We started with a 124-residue nanobody directed at the YcgL domain-containing protein KDI52_06565, from a Xanthomonadales bacterium.

Target sequence: MICQVYRSDTKEGLYLYLSDNEQIEDLQPELLKLIGKYTHVMELDLNSRSQLAQADIEKVKQSLSENGYYLQFPPDPVKNVLKYT

Starting binder: QVKLEESGGGLVQAGGSLRLSCAASERLKFLSFIAWFRQAPGAEREFVAVIFNGSVWDYYADSVKGRFTISRDNAKVTVYLQMNNLKREDTAVYFCAVIELRFRGDTETPYDYWGQGTQVTVSS

Predicted complex (target, then binder):
Amino acid sequence: MICQVYRSDTKEGLYLYLSDNEQIEDLQPELLKLIGKYTHVMELDLNSRSQLAQADIEKVKQSLSENGYYLQFPPDPVKNVLKYT
Amino acid sequence: QVKLEESGGGLVQAGGSLRLSCAASERLKFLSFIAWFRQAPGAEREFVAVIFNGSVWDYYADSVKGRFTISRDNAKVTVYLQMNNLKREDTAVYFCAVIELRFRGDTETPYDYWGQGTQVTVSS
Repeated sequence: MICQVYRSDTKEGLYLYLSDNEQIEDLQPELLKLIGKYTHVMELDLNSRSQLAQADIEKVKQSLSENGYYLQFPPDPVKNVLKYT
Repeated sequence: QVKLEESGGGLVQAGGSLRLSCAASERLKFLSFIAWFRQAPGAEREFVAVIFNGSVWDYYADSVKGRFTISRDNAKVTVYLQMNNLKREDTAVYFCAVIELRFRGDTETPYDYWGQGTQVTVSS
């Protein structure tokens, strides 16, 4: 299973895994707004490597199959997103 | 305004299980996190688990990893916390929270909504 990996340039630690048969421009507008500016990082074969230290490879495969993409947030989004006082 | 109602708390013996529910009064926005927090008497509120409404991504506090599972129904109005192998230190009031990410231009602003909490008591 081949995917294309993009990094958000505006949200540190946010990565997009995109199915190889999908175009990033065709993603939902809300998703593109969340990602902001982005840079292509690599092409990844999920079957030949399991070096996804911050992502569960089986969740990535499932999301690519079902939705065409997978979003990976930083390991501790609570500090950055749930700051609420 | 979204209203949240927790349920499923109660008294359970150590090693037992409970399933908490968080019902939202309306469908949650795509750019939302749904989280569980807990607060024991005399302690600060602590993070338990979170799921992102827009994808399958989730994250757990180290203290509950492997024992608790966060999930949601396909209608996207109820979030669950399955708690297994409960311990005395899991005794707390558990709160559901929704954090909506809203944009003003390129500026992202979180808005949070909280339930009233449900008591979980783990006995020996």

Every structure came from a model, and every effect on binding was predicted from those structures, not measured. Numbering ran sequentially along each chain.

The binder's CDR1 lay against the target helix around E30 and L34, while binder F33, F52 and W57 gathered around target F73. Framework residues F37 and F47 covered target L82 and V78, and binder D58 and E108 formed salt bridges with target K59 and K11. Each variant was built on the best design so far, the parent sequence.

## Variant 1: F52I/G54L/Y59D

In CDR2, F52 touched target L71 and F73, G54's backbone hydrogen-bonded to target Y69, and Y59 lay on target P75 and P77. Predicted affinity fell far below the parent's. No reliable pose emerged, leaving the cause open.

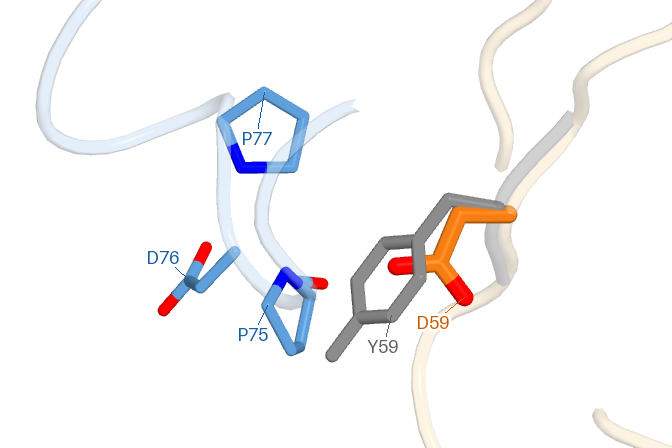
Y59D overlaid on the parent's pose, with the old side chain gray, the new one orange and target P75, D76 and P77 blue. These views use one predicted model apiece and draw its polar contacts as dashes; the text follows the consensus of the predictions, so the two can differ.

## Variant 2: F33L/F52L/D58Q

Both phenylalanines met target F73, and D58 paired with target K59. Upon these changes, the complex was predicted to form far less readily. The model could not place it confidently; losing two rings and a charge may have removed too much support.

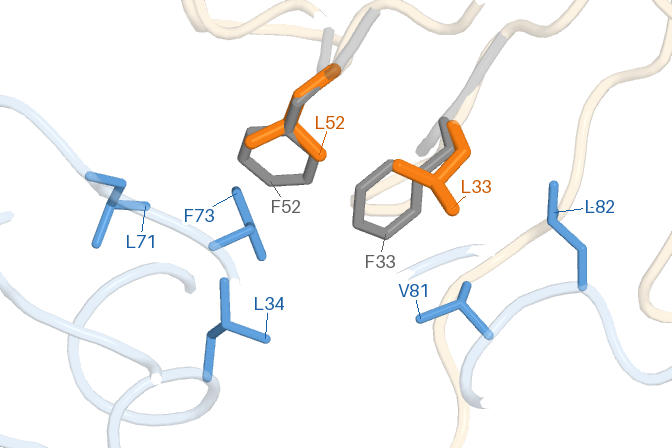
F33L/F52L overlaid on the parent's pose, near target L71, F73 and V81.

## Variant 3: L31F/Y59A/I99V

Binder L31 rested on target E30 and L34, Y59 met the target's P75 and P77, and I99 grazed target V81. The expected effect on affinity was strongly detrimental. Without a trustworthy pose, the missing tyrosine ring was only one suspect.

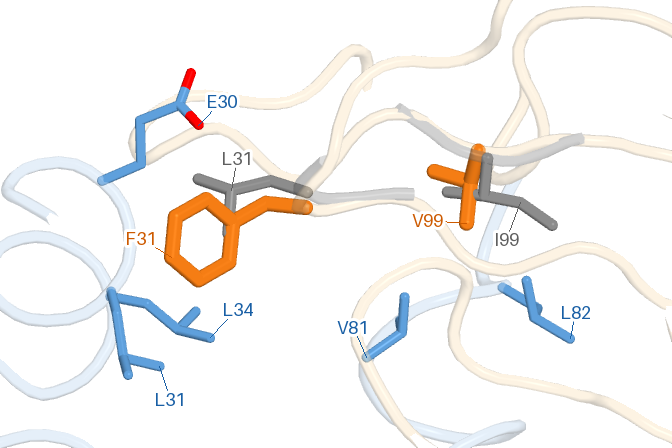
L31F/I99V overlaid on the parent's pose, near target E30, L34 and V81.

## Variant 4: F30L/S55M/D112T

F30 in CDR1 sat on target Q28 and L31, while S55 in CDR2 and D112 in CDR3 only brushed target L71 and Y84, respectively. This binder was predicted to outperform the parent, and we kept all three changes.

M55 now reached target Y69, Y70, L71 and F73. L30 met target Q28 and E30, and T112 remained a light contact. A flexible, nonpolar methionine covering that hydrophobic patch seemed the likeliest explanation, though it was not tested alone.

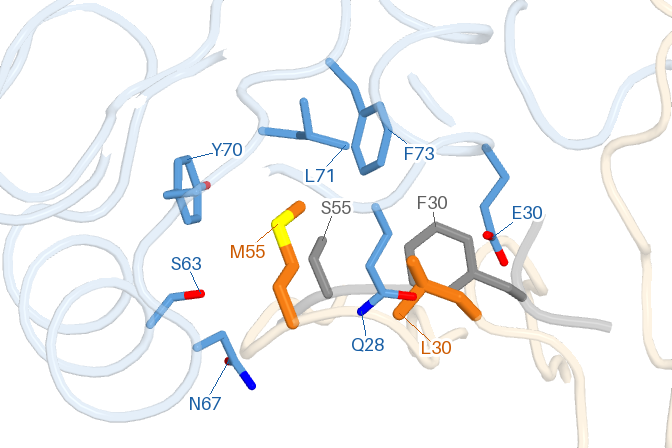
S55M/F30L with target Q28, E30, Y70, L71 and F73.

## Variant 5: F33V/L101F

In the new parent sequence, F33 touched target F73, V81 and L82, and L101 touched target L34. Computed affinity diminished sharply, with no dependable pose. Valine may have left a gap, or the added ring may have crowded the target helix.

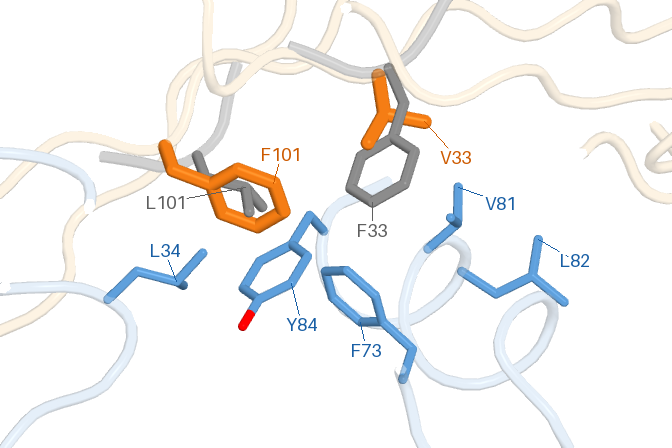
L101F/F33V with target L34, F73, V81 and L82.

## Variant 6: F33E/F52V/I99Y

F33 and F52 shared target F73, while I99 lay against target L82 and T85. With these changes, the modelled complex formed much less readily. Its geometry was uncertain, but burying glutamate among nonpolar side chains would plausibly be costly.

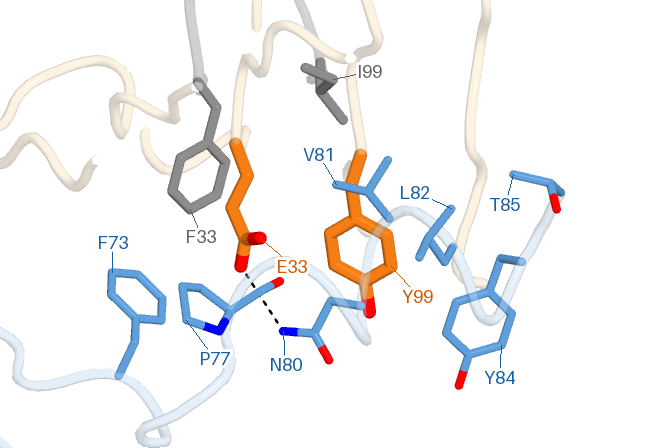
F33E/I99Y with target F73, V81, L82 and T85.

## Variant 7: F52Y/V56T/Y59M

Back in CDR2, F52 met target F73, V56 met target K59, Q62 and S63, and Y59 met target P77 and V78. The predicted effect on affinity was severely harmful. No convincing pose was available to tell us why.

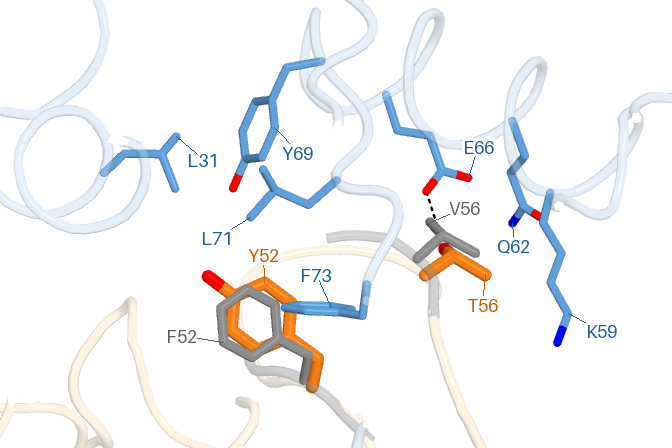
V56T/F52Y with target K59, Q62, L71 and F73.

## Variant 8: K29Y/P110A

K29 in CDR1 had no lasting target contact, and P110 in CDR3 leaned on target Y84. In the prediction, this binder surpassed the parent sequence and so replaced it.

Y29 now lay against target E30, A110 still touched target Y84, and binder D106 gained a salt bridge to target K33. Either new contact may have helped.

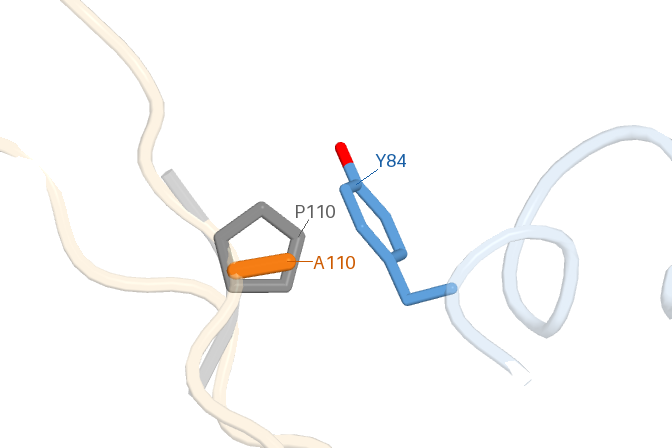
P110A beside target Y84.

## Variant 9: Y29H/F52W/A110G

These three positions touched target E30, F73 and Y84, respectively. Predicted affinity diminished relative to the parent.

H29 lost steady contact and G110 only skimmed target Y84. W52 reached target L71 and F73, but binder G54 lost its hydrogen bond and M55 lost target F73, suggesting that the larger ring displaced its neighbours.

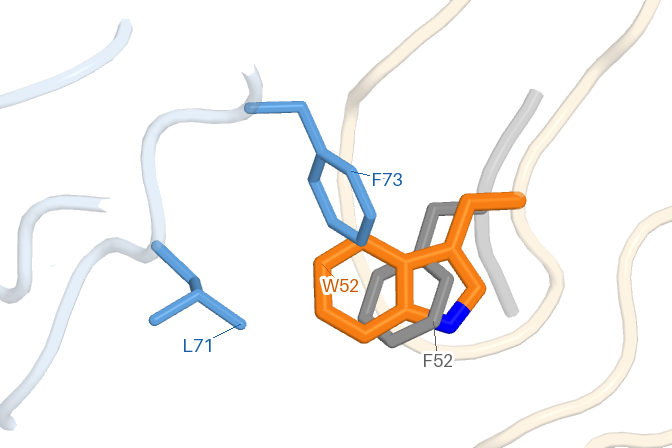
F52W with target L71 and F73.

## Variant 10: F33Q/D58K

F33 covered target F73 and V81, and D58 bridged to target K59. After the changes, the complex was expected to form far less readily. No pose was secure, though a polar residue on a hydrophobic patch and lysine facing lysine were both plausible penalties.

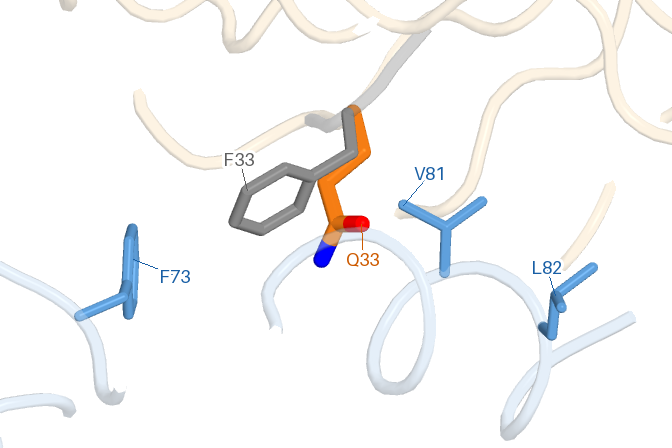
F33Q with target F73, V81 and L82.

## Variant 11: L31G/F33N/D58E

Binder L31 lay on target E30 and L34, F33 on target F73 and V81, and D58 paired with target K59. The computed effect on affinity was highly unfavorable, and the pose unresolved. Since glutamate kept the charge, lost CDR1 packing seemed the likelier cause.

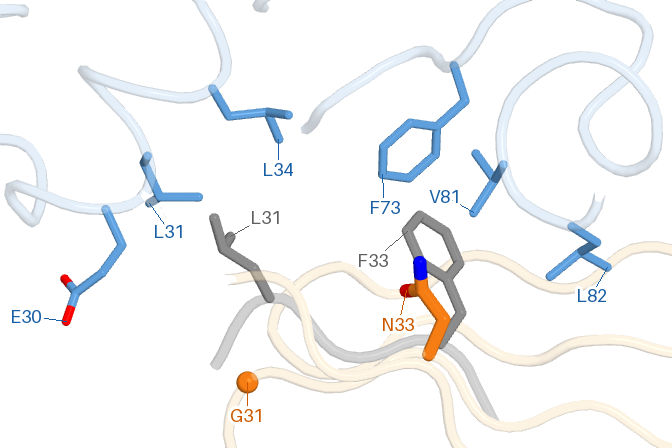
L31G/F33N overlaid on the parent's pose, near target E30, L34, F73 and V81.

## Variant 12: Y29F/M55Q/A110P

Y29 touched target E30, M55 spanned target Y69, Y70, L71 and F73, and A110 touched target Y84. This binder was predicted to underperform the parent by a wide margin.

F29 and P110 kept their partners. Q55 hydrogen-bonded to the backbone of target L71 but lost target Y69 and F73, and binder L30 lost its packing too. The polar bond apparently could not replace the hydrophobic coverage.

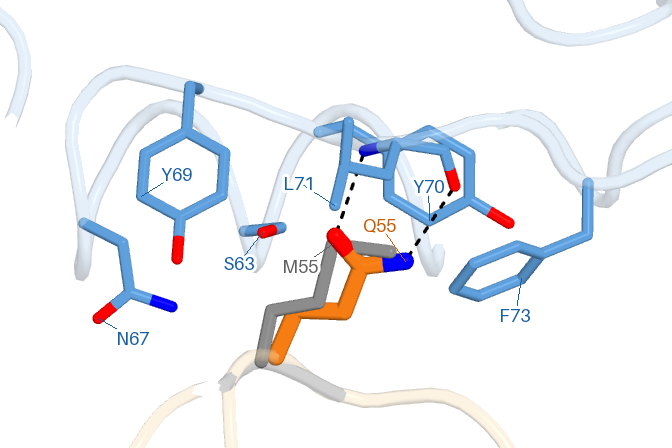
M55Q with target Y69, Y70, L71 and F73.

## Variant 13: Y29L/V50F

Y29 rested on target E30, and V50 in CDR2 on target L82. Modelled affinity dropped steeply from the parent's.

F50 reached target P77, V78 and V81, yet L29 made no steady contact, and binder L30, F37 and V56 each lost a partner. The added bulk may have shifted the wider interface.

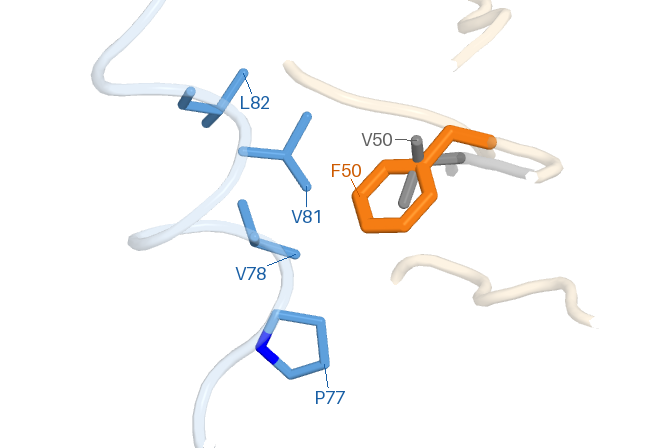
V50F with target P77, V78, V81 and L82.

## Variant 14: Y29F/Y59W/F103D

Y29 met target E30, Y59 met target P77, and F103 in CDR3 covered target K33 and L34. Upon these changes, predicted complex formation became much less favorable.

Both new rings kept their contacts. D103 touched target K33 but lost target L34, while binder G105 lost its hydrogen bond and L30 shed contacts. Despite the nearby lysine, this site probably suited a nonpolar ring better than an acid.

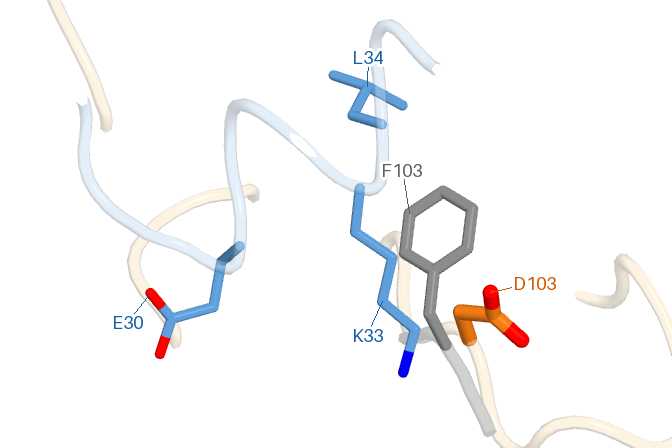
F103D with target E30, K33 and L34.

## Variant 15: G54V/I99V/A110F

G54's backbone bonded to target Y69, I99 touched target L82, and A110 touched target Y84. The expected effect on affinity was very damaging, with no credible pose. Position 54 may have needed glycine's small size or flexibility, consistent with the earlier leucine variant.

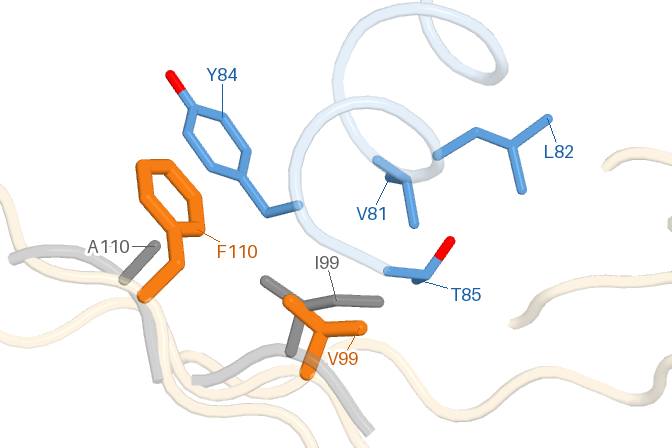
I99V/A110F with target V81, L82, Y84 and T85.

## Variant 16: R104E/T109I/A110P

In CDR3, R104 and T109 had no persistent target contact, while A110 lay on target Y84. This binder was computed to outperform the parent, and all three changes were kept.

E104 and I109 still lacked steady contacts, and the restored P110 met target Y84. Elsewhere, binder V56 gained a backbone hydrogen bond to target S63, and W57 regained target Y70. The local contacts did not explain the gain; loop shape or charge may have contributed.

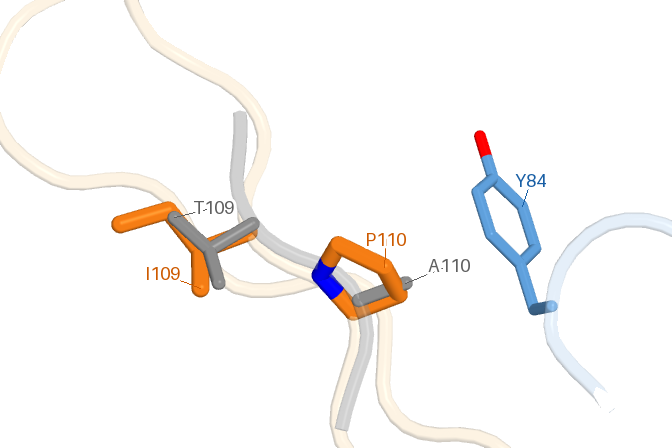
A110P/T109I with target Y84.

## What this target wanted

That variant was the best overall, predicted to bind far better than the start, and it carried K29Y/F30L/S55M/R104E/T109I/D112T.

Final binder: QVKLEESGGGLVQAGGSLRLSCAASERLYLLSFIAWFRQAPGAEREFVAVIFNGMVWDYYADSVKGRFTISRDNAKVTVYLQMNNLKREDTAVYFCAVIELRFEGDTEIPYTYWGQGTQVTVSS

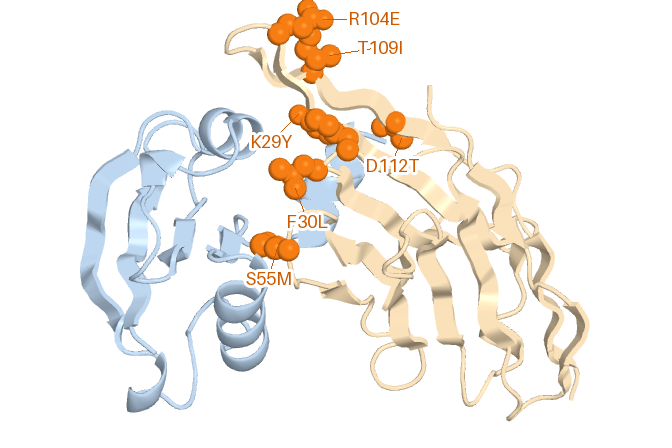
The final complex, with the target pale blue, the binder pale orange and side chains differing from the start as orange spheres.

The predictions favored a hydrophobic centre: binder F33, F52 and W57 around target F73, with methionine at 55 extending across target Y69 to L71. They favored nonpolar L31 and F103 against target L34, and tyrosines at 29 and 59 against target E30 and P77. Around these sat a small G54, framework rings on target V78 and L82, and acidic D58, D106 and E108 facing target K59, K33 and K11.

They disfavored variants with smaller or polar residues at binder position 33, any tested replacement of F52, G54, D58 or Y59, polar residues at 55 or 103, or a bulky ring at 50. Because changes always came in groups, each of these preferences remained an inference.